User: The target is a HutD family protein from Paracoccaceae: MRHLTHADYVSMPWANGRGITIEMLRIEIGGGLLLRLSMATVSEDGPFSVFPNTERSLTVIQGPGFRLQGKDISLECRPLVPVAFPGDVAVRAVGTGGKVSEDFNVMTAAHLPKPEVTVLQNGGTMAARGGRLCLLALAPVTVNDRPVKRHDLVVWEDDMSVGPGGPAIAVRTVV
The starting design is a 79-residue minibinder: SAALRLLYSAIKLIVDLIQAILETKSPKKEKQFMELYYEAVDARSRIAKAIDDGDIEELKKLKPILDKLRDQYNEVLNR
Where does it sit?

Expert: Two binder helices cover a largely hydrophobic patch. On helix 1, Ile11 meets target Pro113, Ile14 meets His111, and Val15 meets Val174, while Ile18 nestles among target Leu34, Leu112 and Val175. Binder Ile21 and Leu22 gather around target Ile29 with Met34 and Tyr37 of helix 2. Tyr37 also hydrogen-bonds to target His111, which binder Val41 and Arg44 touch. All structures and outcomes here are computed, not measured.

User: What does binder Ile18 to Leu do?

Expert: It is computed to be strongly unfavorable. Ile18 fits against target Leu34, Leu112 and Val175, whereas the mutant has no reliable placement. Leucine is the same size but branches farther from the backbone, so shape probably matters here.

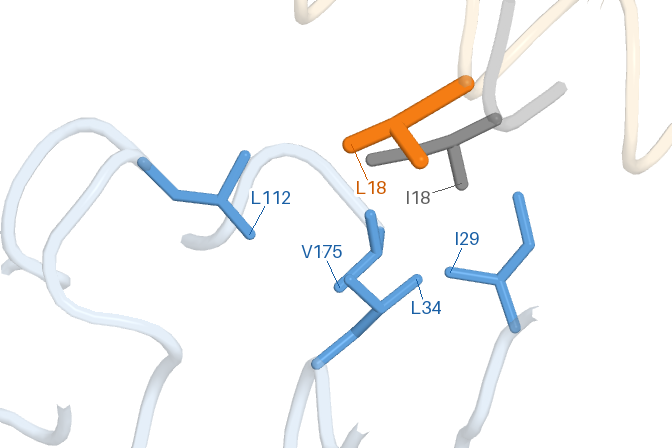
Binder Ile18 to Leu, with the old side chain gray, the new one orange, and target Ile29, Leu34, Leu112 and Val175 blue. Only one of the repeated predictions is pictured each time, with dashes for its possible hydrogen bonds; only those that persist from model to model count as bonds in the text.

User: And Ala43 to Val, on helix 2?

Expert: The computed effect is neutral. Neither side chain keeps a contact with the target, so the starting design remains the running best.

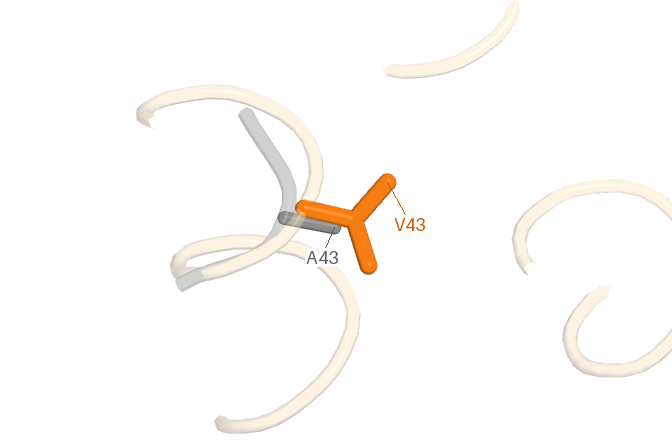
Binder Ala43 to Val, with no target residue near enough to draw.

User: What about Ile11 to Val with Ile18 to Trp?

Expert: This pair is computed to be highly unfavorable. The original isoleucines touch target Pro113 and the Leu34 patch, respectively, but the mutant cannot be placed with confidence. Tryptophan may be too bulky, though its effect is not isolated.

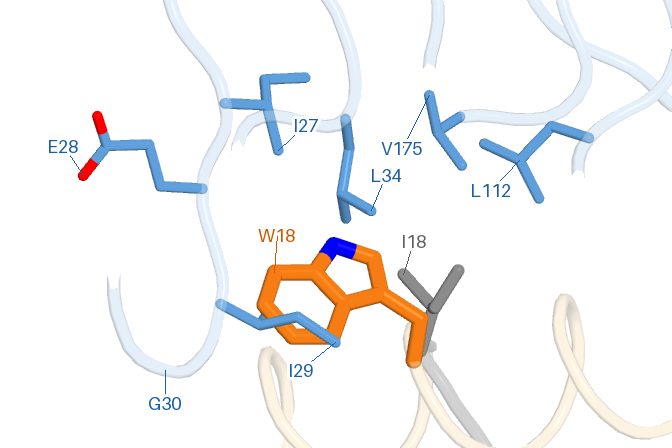
Binder Ile18 to Trp, laid onto the earlier pose, near target Ile29, Leu34, Leu112 and Val175.

User: How does Leu22 to Val fare?

Expert: It is computed to be unfavorable. Leu22 reaches target Ile29, while valine has no lasting contact. The shorter side chain probably leaves that hydrophobic residue less covered.

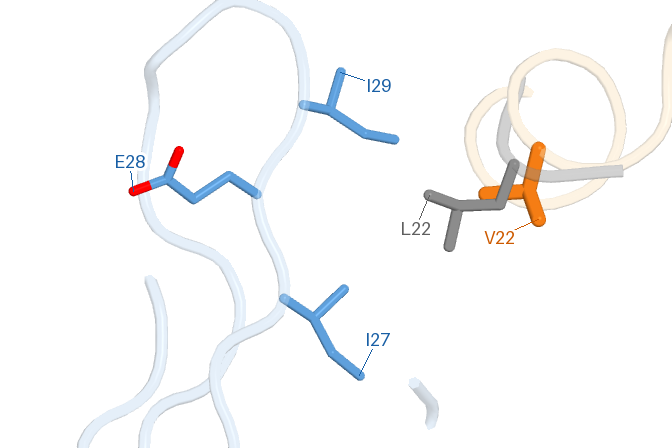
Binder Leu22 to Val beside target Ile27, Glu28 and Ile29.

User: And Leu22 to Asp with Val41 to Trp?

Expert: Together they are computed to be very unfavorable. Leu22 rests on target Ile29 and Val41 on target His111, but no dependable arrangement emerges for the mutant. A charge beside a hydrophobic residue, a crowding ring, or both could be responsible.

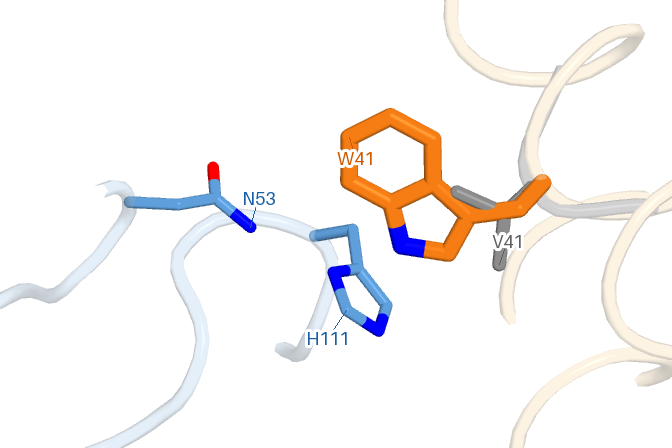
Binder Val41 to Trp, laid onto the earlier pose, near target Asn53 and His111.

User: What happens with Gln19 to Asp and Leu36 to Ile?

Expert: This mutant is computed to be strongly favorable and becomes the running best, carrying both substitutions forward. On helix 1, Gln19 only grazes target Val174, whereas the negative Asp19 forms a salt bridge with target Arg132. Position 36, on helix 2, has no persistent contact either way.

The binder also shifts: its Tyr8 gains target Arg129, its Ile11 moves from Pro113 to Gly130 and Val174, and its Arg44 leaves His111. The charge pair may encourage this pose, but neither substitution can take the credit alone.

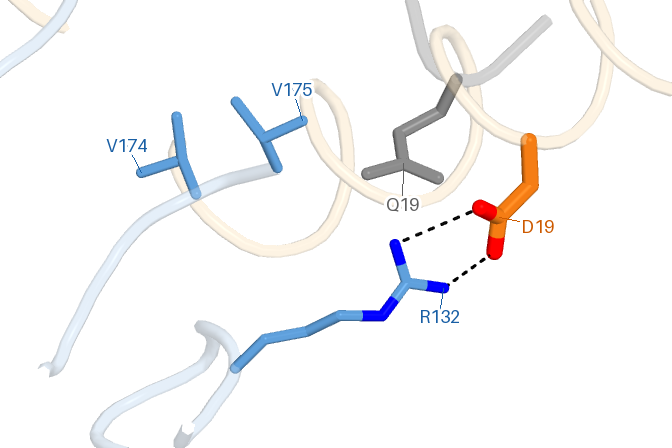
Binder Gln19 to Asp beside target Arg132, Val174 and Val175.

User: What does Tyr8 to Trp do on helix 1?

Expert: It is computed to be sharply unfavorable. Tyr8 lies against target Arg129, but tryptophan meets Pro113 and the pose shifts. Binder Ile11 returns to target Pro113, giving up Gly130 and Val174, and binder Ile14 loses Val174 too. The larger ring seems to favor something like the starting arrangement.

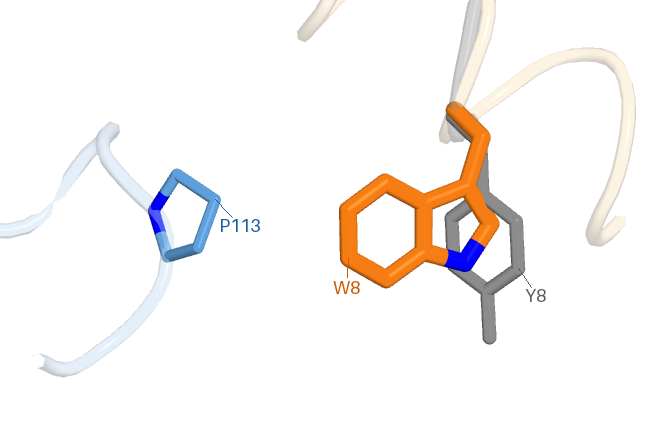
Binder Tyr8 to Trp near target Pro113, with the old binder laid onto the new pose.

User: And Tyr8 to Gln?

Expert: That comes out neutral, so Tyr8 stays. Glutamine also leans on target Arg129, suggesting that this contact needs no aromatic ring.

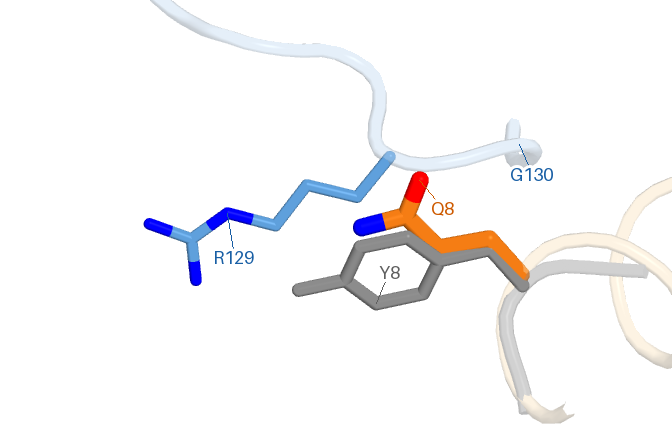
Binder Tyr8 to Gln beside target Arg129 and Gly130.

User: What about Ile11 to Asn?

Expert: The substitution is computed to be favorable and joins the running best. Asparagine keeps isoleucine's contacts with target Gly130 and Val174 and adds a hydrogen bond to the Arg129 backbone. Binder Lys12 also gains a backbone-to-backbone hydrogen bond with target Gly130. A small amide plausibly suits this loop because it can pair with exposed backbone groups, as a hydrocarbon side chain cannot.

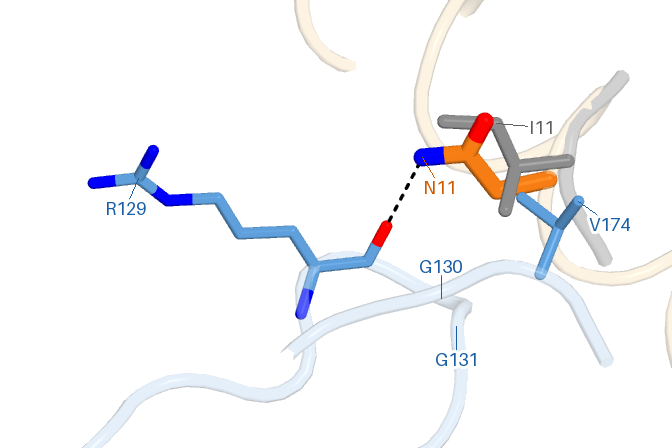
Binder Ile11 to Asn among target Arg129, Gly130, Gly131 and Val174.

User: How about Tyr8 to Gln with Val15 to Tyr?

Expert: The combination is computed to be strongly unfavorable. Val15 sits against target Gly131 and Val174, while tyrosine meets Glu157 instead. Position 8 trades target Arg129 for a faint touch on Gly130, and binder Lys12 loses its Gly130 contacts. Since Gln8 alone is neutral in the earlier background, suspicion falls on the bulk of Tyr15.

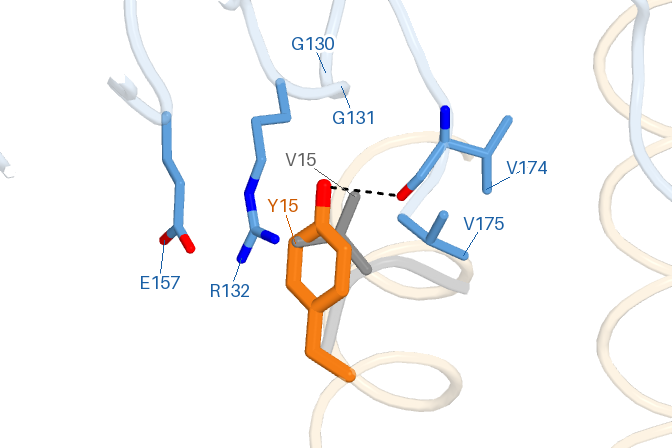
Binder Val15 to Tyr near target Gly130, Gly131, Glu157 and Val174.

User: And Tyr8 to Glu with Ile18 to Val?

Expert: The prediction is essentially unchanged, and neither is kept. Glu8 retains target Arg129, and Val18 retains Leu34 and Val175. Nearby, binder Tyr37 exchanges target Leu112 for Leu34. Valine branches next to the backbone like isoleucine, which may explain why it is tolerated where leucine is not.

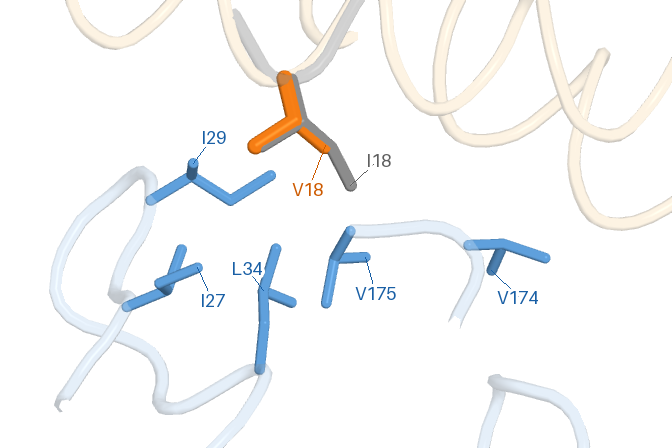
Binder Ile18 to Val near target Ile29, Leu34, Val174 and Val175.

User: What do Ile14 to Ser and Val15 to Tyr do together?

Expert: They are computed to be unfavorable by a wide margin. Ile14 rests against target Val174, which serine hardly reaches. Tyr15 lies against target Arg132 and Glu157 in place of valine's packing with Gly131 and Val174, despite a backbone hydrogen bond to Val174. Both Tyr15 mutants fare badly, though lost hydrophobic contact at 14 may contribute here.

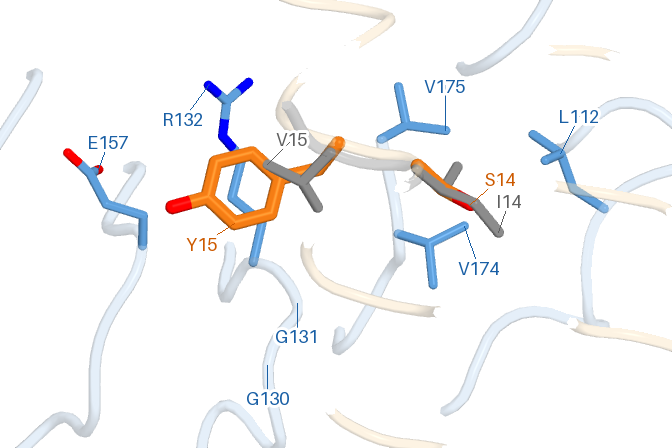
Binder Val15 to Tyr and Ile14 to Ser near target Gly131, Arg132, Glu157 and Val174.

User: What about Ile18 to Val with Asp19 to Ala?

Expert: This mutant is computed to be neutral, leaving the running best in place. Val18 again holds target Leu34 and Val175. Alanine loses the salt bridge to target Arg132 but also removes a negative charge near Glu157, and binder Val15 gains contact with both. These effects may offset each other, and the bridge appears dispensable in this setting.

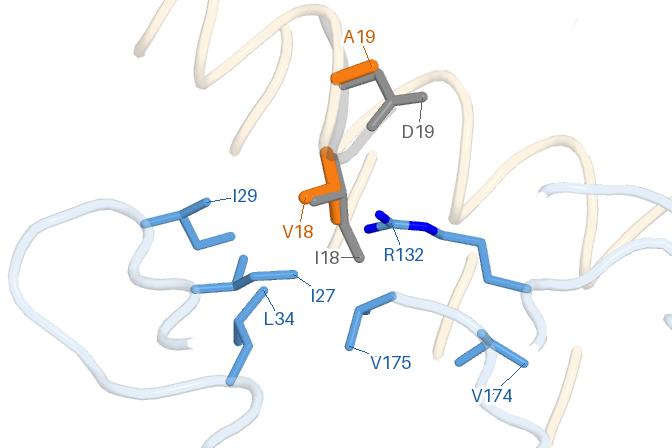
Binder Ile18 to Val and Asp19 to Ala near target Leu34, Arg132, Val174 and Val175.

User: And Lys12 to Ile with Tyr37 to Leu?

Expert: That pair is computed to be highly unfavorable. Ile12 preserves lysine's contacts with target Gly130. Leu37, however, loses tyrosine's packing with target Ile29, His111 and Leu112 and its hydrogen bond to His111. Binder Val41 loses His111 as well. The missing ring and hydroxyl are the likelier cause, though the substitutions are not separated.

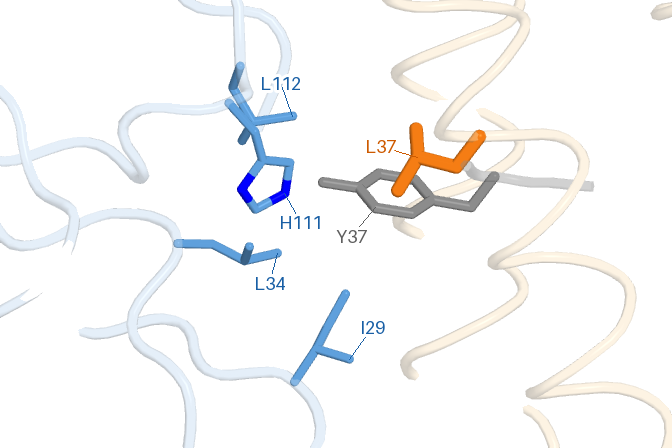
Binder Tyr37 to Leu near target Ile29, Leu34, His111 and Leu112.

User: How does Lys12 to Arg fare?

Expert: It comes out level with the running best, so Lys12 stays. Arginine keeps the contacts with target Gly130 and adds hydrogen bonds to the backbones of Gly130, Gly131 and Glu157. The contacts do not explain why this brings no gain.

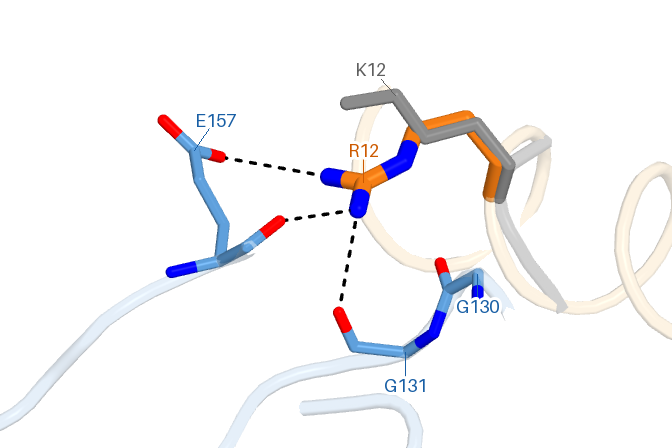
Binder Lys12 to Arg beside target Gly130, Gly131 and Glu157.

User: What about Tyr8 to Phe with Asp19 to Glu?

Expert: No appreciable change is predicted, and neither is carried forward. Phe8 maintains the contact with target Arg129 without a hydroxyl. Glu19 loses the bridge to target Arg132 and stays near the like-charged Glu157. New contacts from binder Val15 to target Arg132 and from binder Val41 to target Leu112 may compensate.

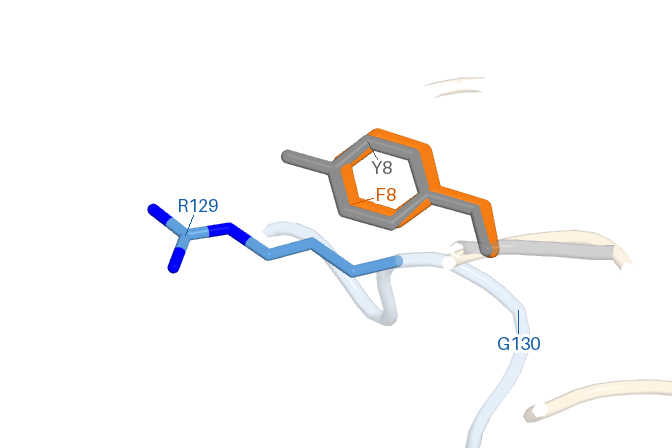
Binder Tyr8 to Phe beside target Arg129 and Gly130.

User: And Tyr8 to Ser with Ile18 to Tyr?

Expert: These are computed to be strongly unfavorable. Ser8 still touches target Arg129 and adds a hydrogen bond to its backbone. Tyr18 keeps target Leu34 and Val175 and extends to Ile27 and Ile29, while binder Leu22 loses Ile29 and binder Tyr37 loses Leu112. The large ring may displace its neighbors, although a cost from serine cannot be excluded.

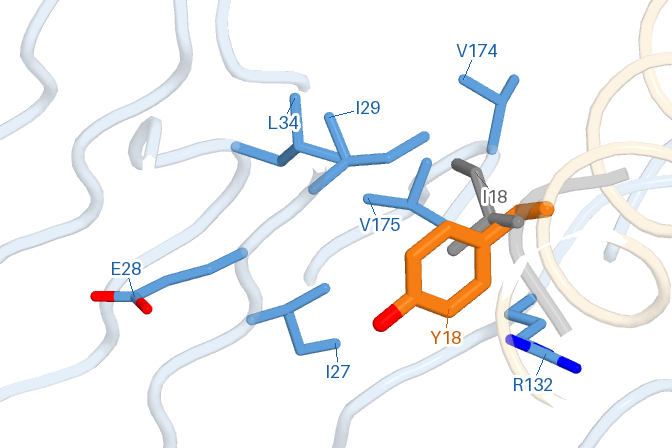
Binder Ile18 to Tyr among target Ile27, Ile29, Leu34 and Val175.

User: Which design is best overall?

Expert: The one combining Ile11 to Asn, Gln19 to Asp and Leu36 to Ile. It is computed to be far more favorable than the start, with a confidently predicted interface.

Its sequence is: SAALRLLYSANKLIVDLIDAILETKSPKKEKQFMEIYYEAVDARSRIAKAIDDGDIEELKKLKPILDKLRDQYNEVLNR

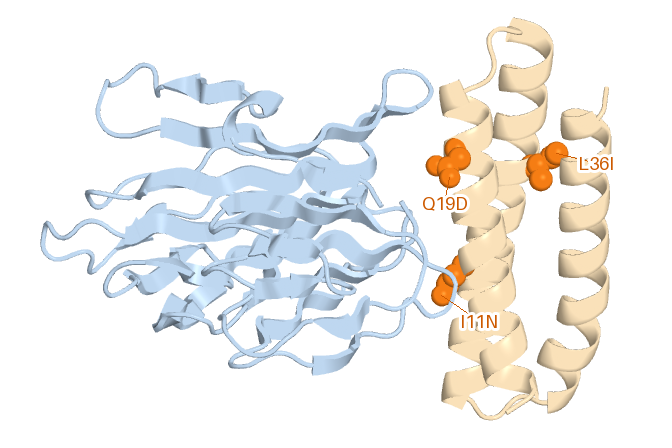
The whole final complex, with the target pale blue, the binder pale orange, and the changed side chains Asn11, Asp19 and Ile36 as orange spheres.

User: What does this target want from a binder?

Expert: The predictions favor a closely fitted hydrophobic center. Binder position 18 suits a compact, beta-branched side chain, isoleucine or valine, against target Leu34 and Val175. Binder Ile14 and Val15 cover target Val174, and position 22 benefits from leucine's reach toward target Ile29. On helix 2, they favor Tyr37, which spans target Ile29, His111 and Leu112 and hydrogen-bonds to His111.

At the target's Arg129 to Gly131 loop, they favor asparagine at binder position 11, where it can bond to the backbone. Binder Asp19 pairs with target Arg132 in the best design, though mutants lacking that bridge can do as well. Position 12 accepts lysine or arginine, and position 8 accepts tyrosine, glutamine and, in paired substitutions, glutamate or phenylalanine.

The predictions argue against tryptophan at 8, leucine at 18 and valine at 22. With less certainty, because the evidence comes from pairs, they also discourage large aromatic rings at 15 and 18 and leucine in place of Tyr37.